Side-chain choices for a nanobody against a Rhabditida galectin

The site on this galectin from Rhabditida posed a mixed chemical problem. Nonpolar side chains lay among charged ones, amides and exposed loop backbone, so a binder had to cover greasy surface while satisfying the polar groups beside it. All structures here were computed, and the effect of each substitution was inferred from how a prediction model rated the interface, with nothing measured.

Target sequence: MHTLHNPIVPFVEAIREELCVGVRITIKGQIAEHHHHSQDFSIELLSGPNIVFHANFRFDHGSHREHKLVMNSCFNGVWGQEVRYSNPLHHHDHFTIVLEVHESHYTLGVNGFNAGSFNHRVDFRTVQAIGIRGMANIEKVHFEGFNFYDSWDNEHNYGHSGYHGYGTEYYEPPRFSDDHPHRHHFH

Starting nanobody: QVQLVESGGGLVQAGGSLRLSCAASGRTSSILLMGWFRQAPGKERESVAAISVDFGYTHYADSVKGRFTISRDNSKNTVYLQMNSLKPEDTAVYYCAAFALLPGGGRRVKTYWGQGTQVTVSS

Predicted complex (target, then binder):
């Protein structure tokens, strides 16, 4: 099993193995006090420059001025169709969030209750990282259902993501050394 | 690695219909998502529609919802855009795009583009 302890938000952590059905990512933390530079809380599954699964917890005092959980994808800078649910979290709430991979969809559980689901739009095996940003303090991120946890510990710690340790709200997907065009396809 | 060729553009009167085709060749098994973009003279390129290769997901721009339909054939190498109730505002060059895995990269991805096909809608 692989676990991050008290990672600094925002951060991106590489997922060193392909996702498979039955993978669970458990995120424990607390919603931070509202602050003018922290507007929302997001959990994202990333494939290079693209967002395969975006889960955005919105609060009435945030930039969107609504209390919703909004799920989507973003490919080549194009947001797809939103999927919207009630947001069960409020300021100062402690939470345990479970992201689970199913054959046809992801589920997002919050404090033991199903908060929503999101049908696959592209193959989940393209996911390379998890990103977390916004108005939350993260106590723990726990990864289950993988086979080769030793390779995770040896190459990357949760201090090496492109977002970890910047201390900013700016979010930028991980960049990989390959032939993939970088900024023009995102921006 | 992936090549895209658009066809089916042309001149049509307002209220008419056209069907665009995009034939993919090369490493077509690597394609995850296909779609259509358009660019009118003096305007920025915009998304029109998208379809996932392996899932039942489609997406449309608000300006074309209810009028345009994206689909794939059984071979999964060709994507279509059925354009109905065409308006002069739909006049643009239409580009096919494919979001695909890079060779040897495992999980790395790239977007491939066609050369475009002209659609002109007369009033």
């Amino acid at each position: 099993m692989h676990t991050l302890h008290n990672p600094i938000v925002p951060f991106v952590e590489a997922i060193r193995e392909e996702l498979c059905v039955g993978v669970r990512i458990t995120i424990k933390g607390q919603i931070a006090e509202h602050h003018h530079h922290s507007q929302d809380f997001s959990i994202e599954l990333l494939s290079g420059p693209n967002i395969v699964f975006h889960a955005n917890f919105r609060f009435d005092h945030g930039s969107h001025r609504e209390h919703k959980l909004v799920m989507n994808s973003c490919f080549n800078g194009v947001w797809g169709q939103e999927v919207r649910y009630s947001n069960p979290l409020h300021h100062h709430d402690h939470f345990t969030i479970v992201l689970e991979v199913h054959e046809s969809h992801y589920t997002l559980g919050v404090n033991g209750f199903n908060a929503g689901s999101f049908n696959h739009r592209v193959d989940f095996r393209t996911v390379q990282a998890i990103g977390i940003r916004g108005m939350a303090n993260i106590e723990k991120v726990h990864f289950e259902g993988f086979n080769f946890y030793d390779s995770w510990d040896n190459e990357h710690n949760y201090g090496h993501s492109g977002y970890h340790g910047y201390g900013t709200e700016y979010y930028e997907p991980p960049r990989f050394s390959d032939d993939h065009p970088h900024r023009h396809h995102f921006h | 690695q992936v090549q895209l060729v658009e066809s089916g553009g042309g001149l049509v009167q307002a209220g008419g219909s056209l069907r665009l085709s995009c034939a993919a060749s090369g490493r077509t098994s690597s394609i995850l998502l296909m779609g259509w973009f358009r660019q009118a003279p003096g305007k920025e390129r915009e998304s029109v529609a998208a379809i996932s290769v392996d899932f039942g997901y489609t997406h449309y721009a608000d300006s074309v919802k209810g009028r345009f339909t994206i689909s794939r054939d059984n071979s999964k190498n060709t994507v279509y855009l059925q354009m109905n109730s065409l308006k002069p505002e739909d006049t643009a060059v239409y580009y096919c795009a494919a979001f695909a895995l890079l060779p040897g990269g495992g999980r790395r991805v790239k977007t491939y583009w066609g050369q475009g096909t002209q659609v002109t809608v007369s009033s």

Residues are numbered sequentially along each chain, without an antibody numbering scheme. At the start, the nanobody's CDR1 lay against target F75, V122 and T126, its CDR2 against the stretches around Q81 and R121, and its framework against V78. CDR3 reached target F75, N76 and the region from R125 to Q128. Each design was compared with the parent, the best sequence up to that point. Substituted positions always belong to the nanobody.

Design 1 changed R to G at position 108 in CDR3, where the arginine only grazed target Q128. Predicted binding was essentially unchanged, and the parent was kept. The glycine brushed target Q128 and G167, the pose shifted, and nanobody T111 stopped resting on target N76. The arginine had probably contributed little.

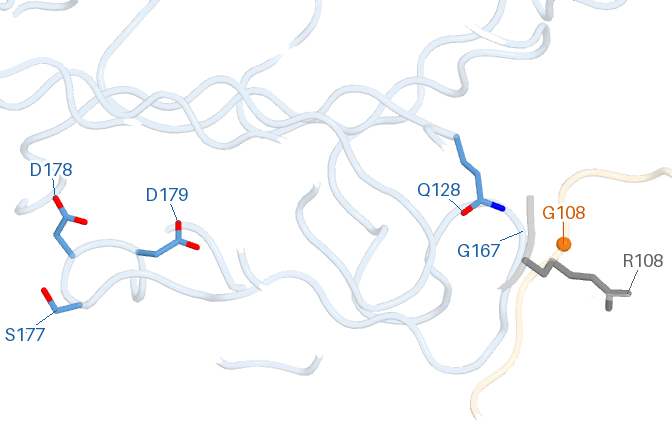
R to G at position 108 near target Q128 and G167, with the old side chain gray, the new one orange and target residues blue. In every panel, a dashed line is a polar contact in that particular model; some don't hold up in repeat predictions, and the text doesn't count them.

Design 2 substituted L to V at position 33 in CDR1, where the leucine lay against target F75. This was predicted to impair binding severely, and the parent stayed. No reliable pose emerged. Valine is shorter and branches next to the backbone, so it may have fitted the aromatic ring poorly.

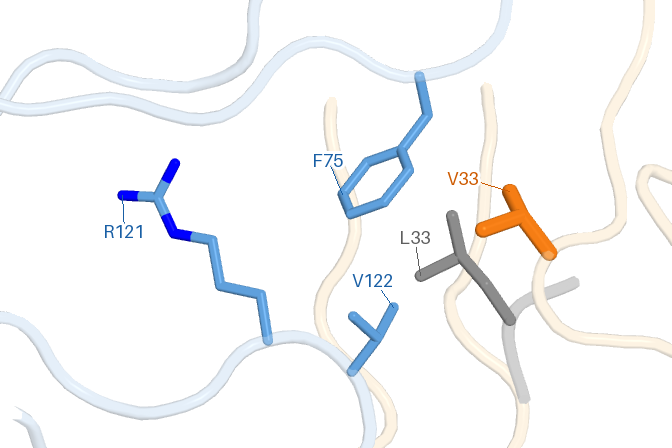
L to V at position 33, with target F75, R121 and V122.

Design 3 changed F to L at position 99 in CDR3, whose ring touched target N50 and F75. It was expected to be a stronger binder and became the parent. The leucine kept the F75 contact and gave up N50. A smaller nonpolar group may have covered F75 without crowding the polar amide.

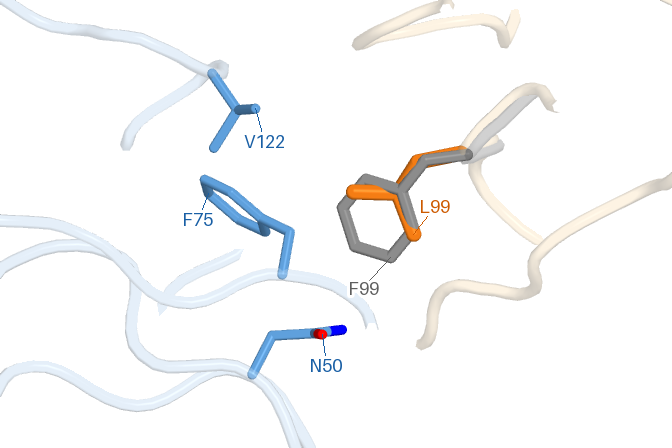
F to L at position 99, with target N50, F75 and V122.

Design 4 combined L to F at position 32, L to P at 33 and F to Y at 55. The leucines touched target V122 and T126, and F75, respectively, while F55 in CDR2 covered target H120 through D123. Predicted binding fell sharply, and the set was dropped. The model found no dependable pose. With several nonpolar contacts altered at once, no single substitution could be blamed.

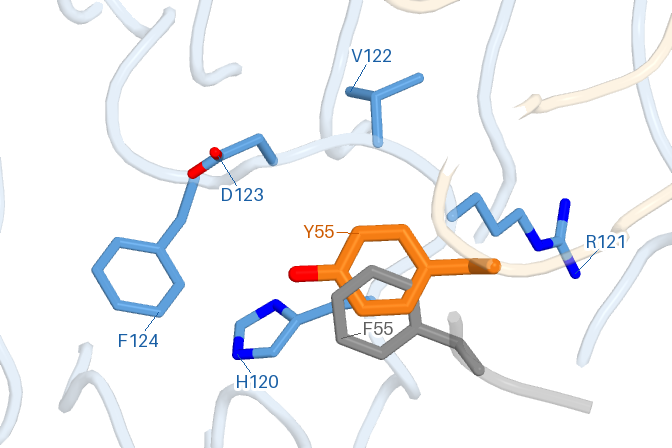
F to Y at position 55, with target H120 through F124.

Design 5 substituted Y to N at position 57 in CDR2. The tyrosine lay against target R121 and hydrogen-bonded to it and to the backbone of Q81. A much weaker binder was expected, so tyrosine stayed. The complex could not be placed with confidence. Asparagine can form hydrogen bonds, but probably lacked the reach and flat surface needed here.

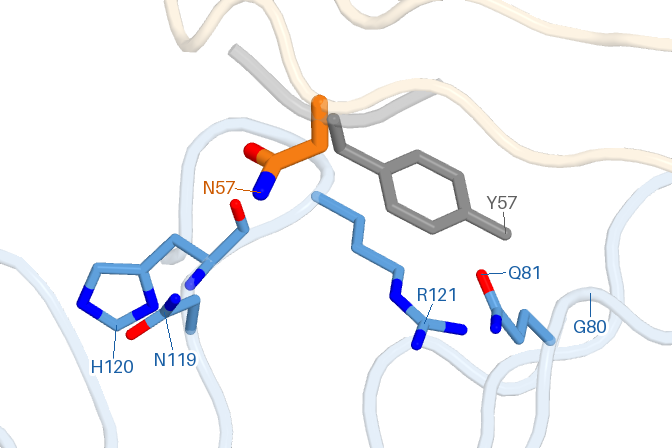
Y to N at position 57, with target G80, Q81 and R121.

Design 6 made three substitutions: H to Q at position 59 in CDR2, and R to F at 107 and R to H at 108 in CDR3. In the parent, H59 touched target G80 and hydrogen-bonded to the W79 and Q81 backbone. R107 bonded to the backbone of target I15, E17 and V127 and lay along E18, R125, T126 and Q128, while R108 grazed Q128. The combination was predicted to improve binding, and all three were carried forward. F107 rested on target E18, R125 and T126, and H108 hydrogen-bonded to Q128. Q59 made only light contact, and nanobody L32 left target T126. Removing positive charge near R125 may have helped, but the credit could not be divided.

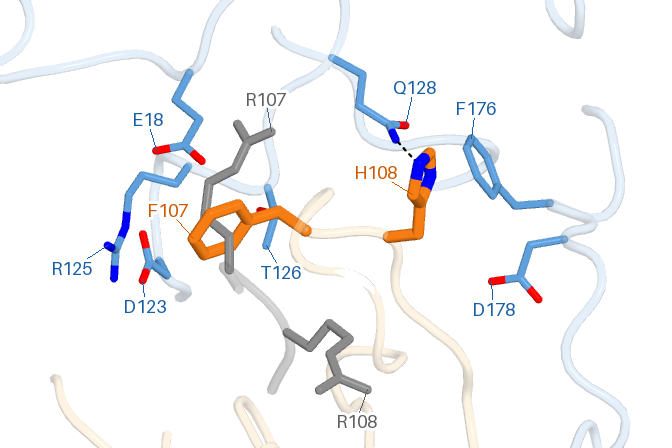
R to F at position 107 and R to H at 108, with target E18, R125, T126 and Q128.

Design 7 changed V to H at position 109 in CDR3, where the valine skimmed target S47, N50 and T126. The substitution was predicted to impair binding greatly and was discarded. No trustworthy pose was obtained. Light contact need not mean spare room, and the ring may have been too bulky.

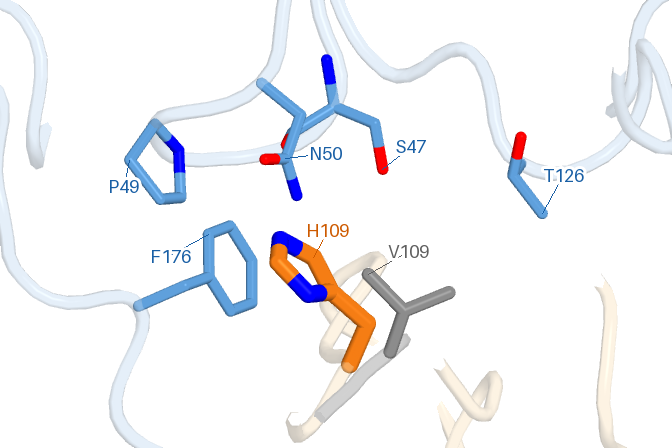
V to H at position 109, superposed with target S47, N50 and T126.

Design 8 introduced L to I at position 33, Q to H at 59 and F to R at 107. L33 touched target F75, Q59 brushed V78 through Q81, and F107 covered E18, R125 and T126. It was expected to bind far more weakly, and the parent stood. In a shifted pose, I33 touched target F75 and V122, while the restored H59 and R107 regained some backbone hydrogen bonds. These contacts did not explain the loss, although isoleucine shares valine's early branching.

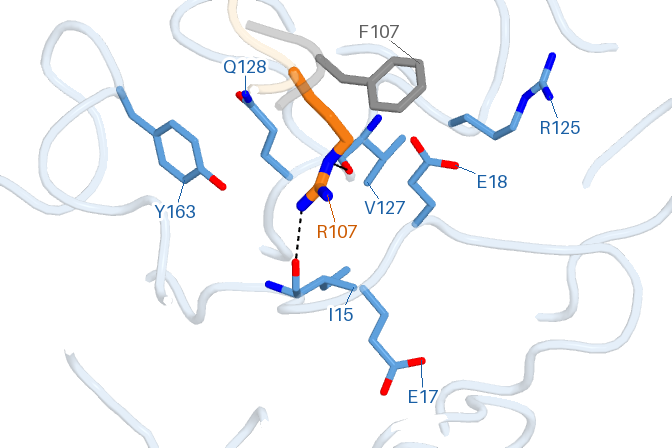
F to R at position 107, superposed with target I15, E17, V127 and Q128.

Design 9 joined Y to F at position 57, Q to H at 59 and V to G at 109. The tyrosine bridged target Q81 and R121, while Q59 lightly touched the G80 loop and V109 skimmed S47, N50 and T126. A large loss of binding was predicted, and none was kept. The nanobody docked differently, with F57 on target N137, H59 on I8 and G109 making no consistent contact. The original arrangement had apparently lost too much support.

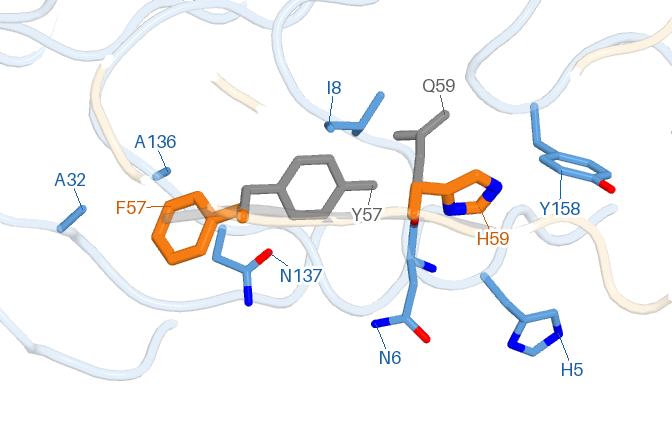
Q to H at position 59 and Y to F at 57, superposed with target I8 and N137.

Design 10 changed Y to W at position 57, again replacing the link between target Q81 and R121. This too was predicted to impair binding heavily, leaving the parent in place. The pose shifted, and tryptophan lay on R121 and bonded to its backbone. Nanobody Q59 bonded to the Q81 backbone instead. The larger ring apparently could not reproduce tyrosine's geometry.

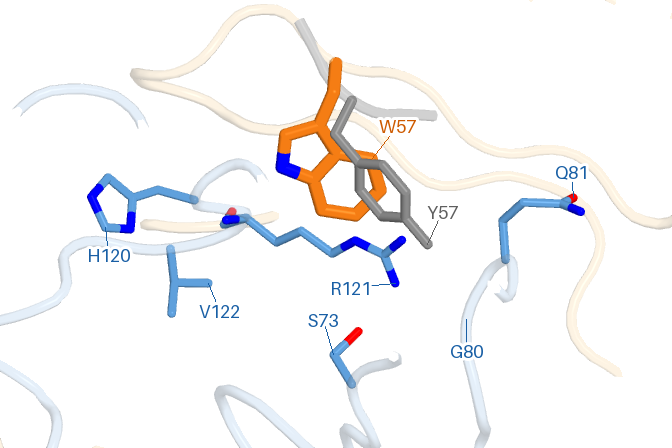
Y to W at position 57, with target G80, Q81 and R121.

Design 11 substituted F to L at position 107, where the ring covered target E18, R125 and T126. The result was expected to be a far weaker binder, so phenylalanine remained. The nanobody adopted another pose, with the leucine against target Y166 and P174. Hydrophobicity alone seemed insufficient, perhaps because a broad ring better covers the carbon chains of glutamate and arginine.

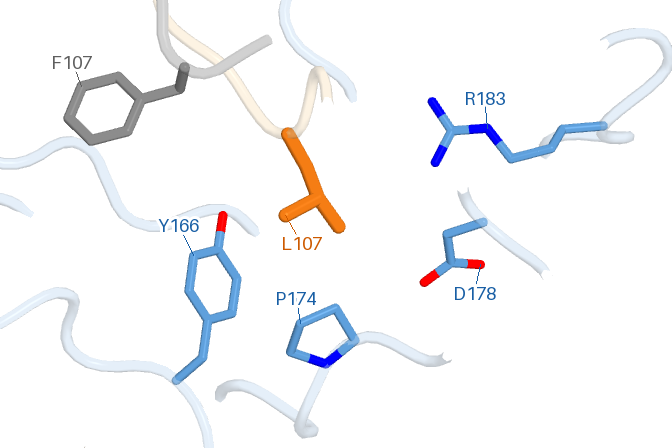
F to L at position 107, superposed with target Y166 and P174.

Design 12 combined L to N at position 32, Y to M at 57 and F to L at 107. The old residues touched target V122, the Q81 and R121 pair, and the patch around R125, respectively. Predicted binding dropped steeply, and the design was set aside. It had no reliable pose. The leucine at 107 had been damaging alone, so little could be learned about the other two.

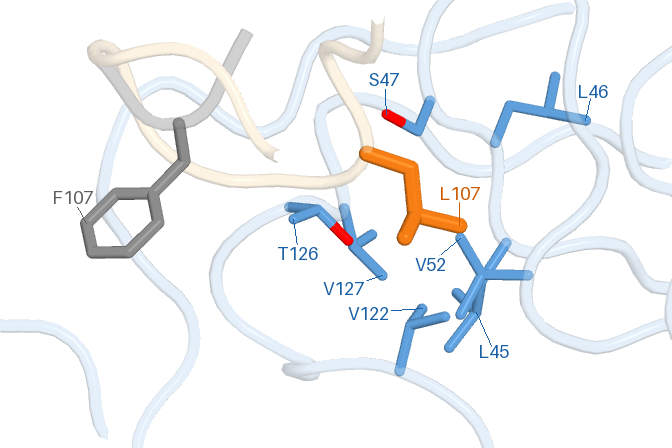
F to L at position 107, superposed with target V122, T126 and V127.

Design 13 changed T to I at position 111 in CDR3, which rested against target N76. It was predicted to impair binding markedly and was not retained. Isoleucine still touched N76, but the pose shifted. A small hydroxyl-bearing residue probably suited that amide better, and the threonine had hydrogen-bonded to it in the starting complex.

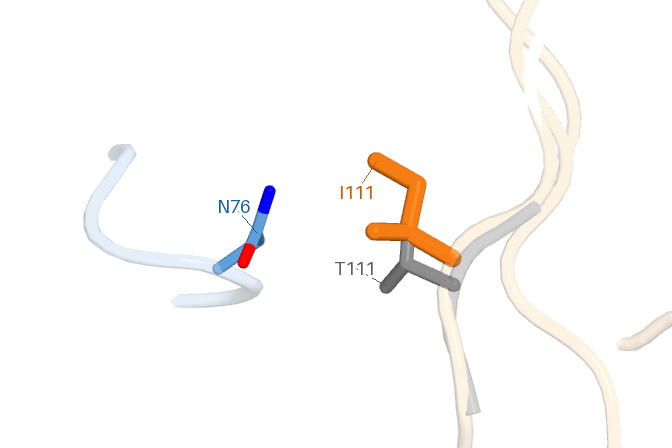
T to I at position 111, with target N76.

Design 14 substituted G to D at position 56 in CDR2, where the glycine had no consistent target contact. A much stronger binder was expected, and it became the parent. The aspartate made no lasting contact either, but the pose shifted and nanobody S52 gained a hydrogen bond to the backbone of target R121. The effect seemed indirect, possibly through the shape or charge of the loop.

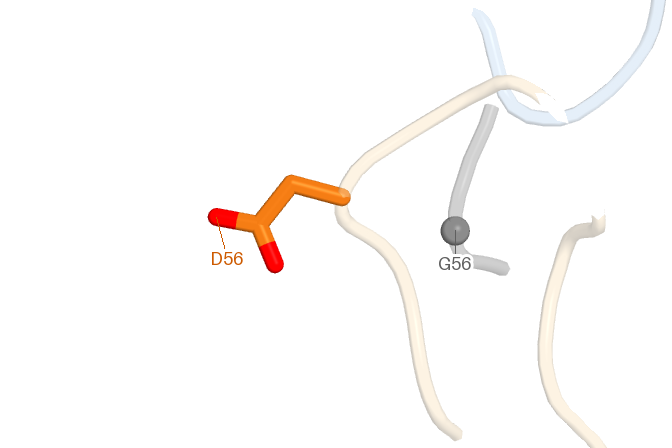
G to D at position 56, with no target residue close enough to be drawn.

Design 15 introduced Y to W at position 57, along with L to Y at 101 and V to N at 109 in CDR3. Y57 linked target Q81 and R121, L101 grazed T126, and V109 brushed S47, N50 and H185. Together they were predicted to impair binding badly, and the parent was kept. In a shifted pose, Y101 lay on target T126 and N109 hydrogen-bonded to target S47, but W57 kept only its packing against R121. Nanobody F107 left R125 and T126, H108 lost its bond to Q128, and nanobody D54 approached the like-charged target D123. The new contacts apparently could not offset this.

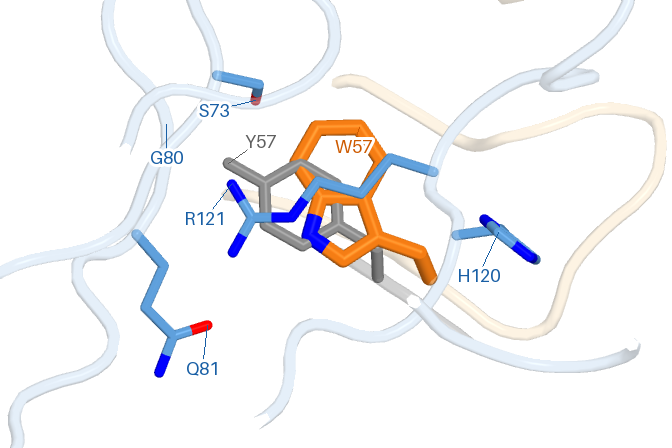
Y to W at position 57, with target S73, Q81 and R121.

Design 16 changed Y to K at position 57, the residue spanning target Q81 and R121. Far weaker binding was predicted, and lysine was rejected. The model settled on no credible pose. Lysine lacked the ring and hydroxyl, and its positive charge may also have repelled R121.

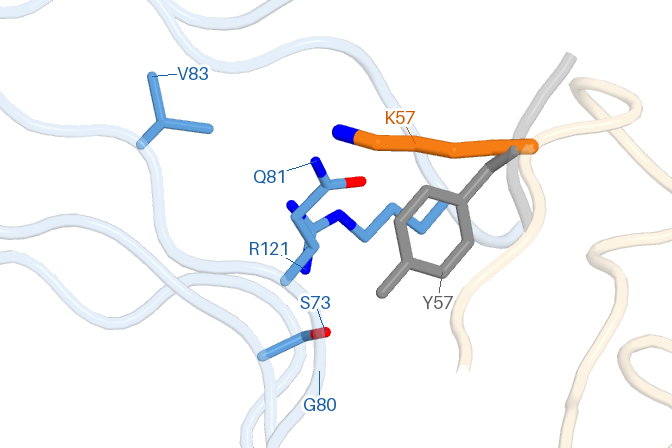
Y to K at position 57, superposed with target Q81 and R121.

Design 17 substituted Y to F at position 57, removing only the hydroxyl from the residue that bonded to target Q81 and R121. It was expected to be a much weaker binder, and the parent stayed. The ring still lay against R121, but the hydrogen bonds were gone, suggesting that the hydroxyl was central to this contact.

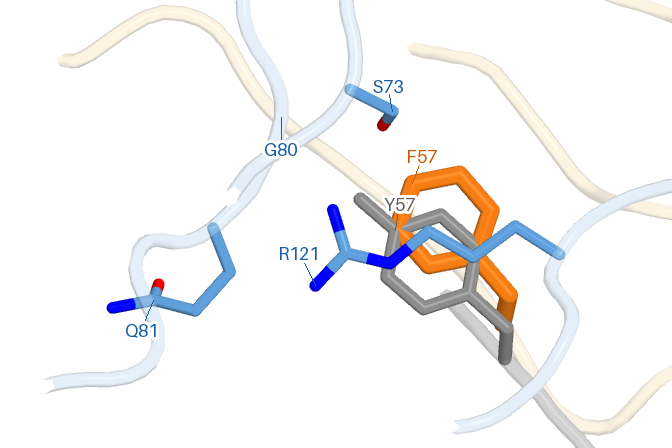
Y to F at position 57, with target G80, Q81 and R121.

The best overall was design 14, which had a confidently modelled interface and was predicted to bind far more strongly than the start. It carried G to D at position 56, H to Q at 59, F to L at 99, R to F at 107 and R to H at 108.

Final nanobody: QVQLVESGGGLVQAGGSLRLSCAASGRTSSILLMGWFRQAPGKERESVAAISVDFDYTQYADSVKGRFTISRDNSKNTVYLQMNSLKPEDTAVYYCAALALLPGGGFHVKTYWGQGTQVTVSS

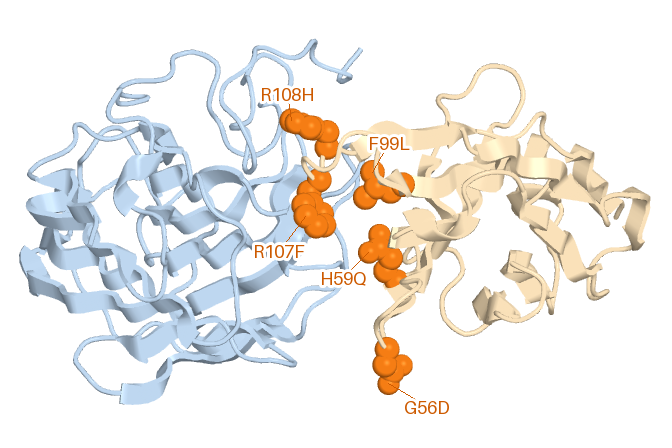
The final complex, with the target pale blue, the nanobody pale orange and side chains that differ from the start as orange spheres.

For this target, the predictions favored tyrosine at nanobody position 57, with its ring against target R121 and its hydroxyl available for hydrogen bonds. Nearby they favored aspartate at 56, which acted without direct contact. Target F75 was best served by leucines at 33 and 99, and target N76 by a small polar threonine at 111. Phenylalanine at 107 suited the patch of E18, R125 and T126, with H108 bonding to Q128, although histidine's own contribution was never isolated. Nanobody L32 on target V122, F55 on H120 through D123, and framework F37 and S47 on V78 completed the main packing but were not tested singly. The predictions argued against every replacement tried for Y57, and against valine at 33, leucine at 107, histidine at 109 and isoleucine at 111.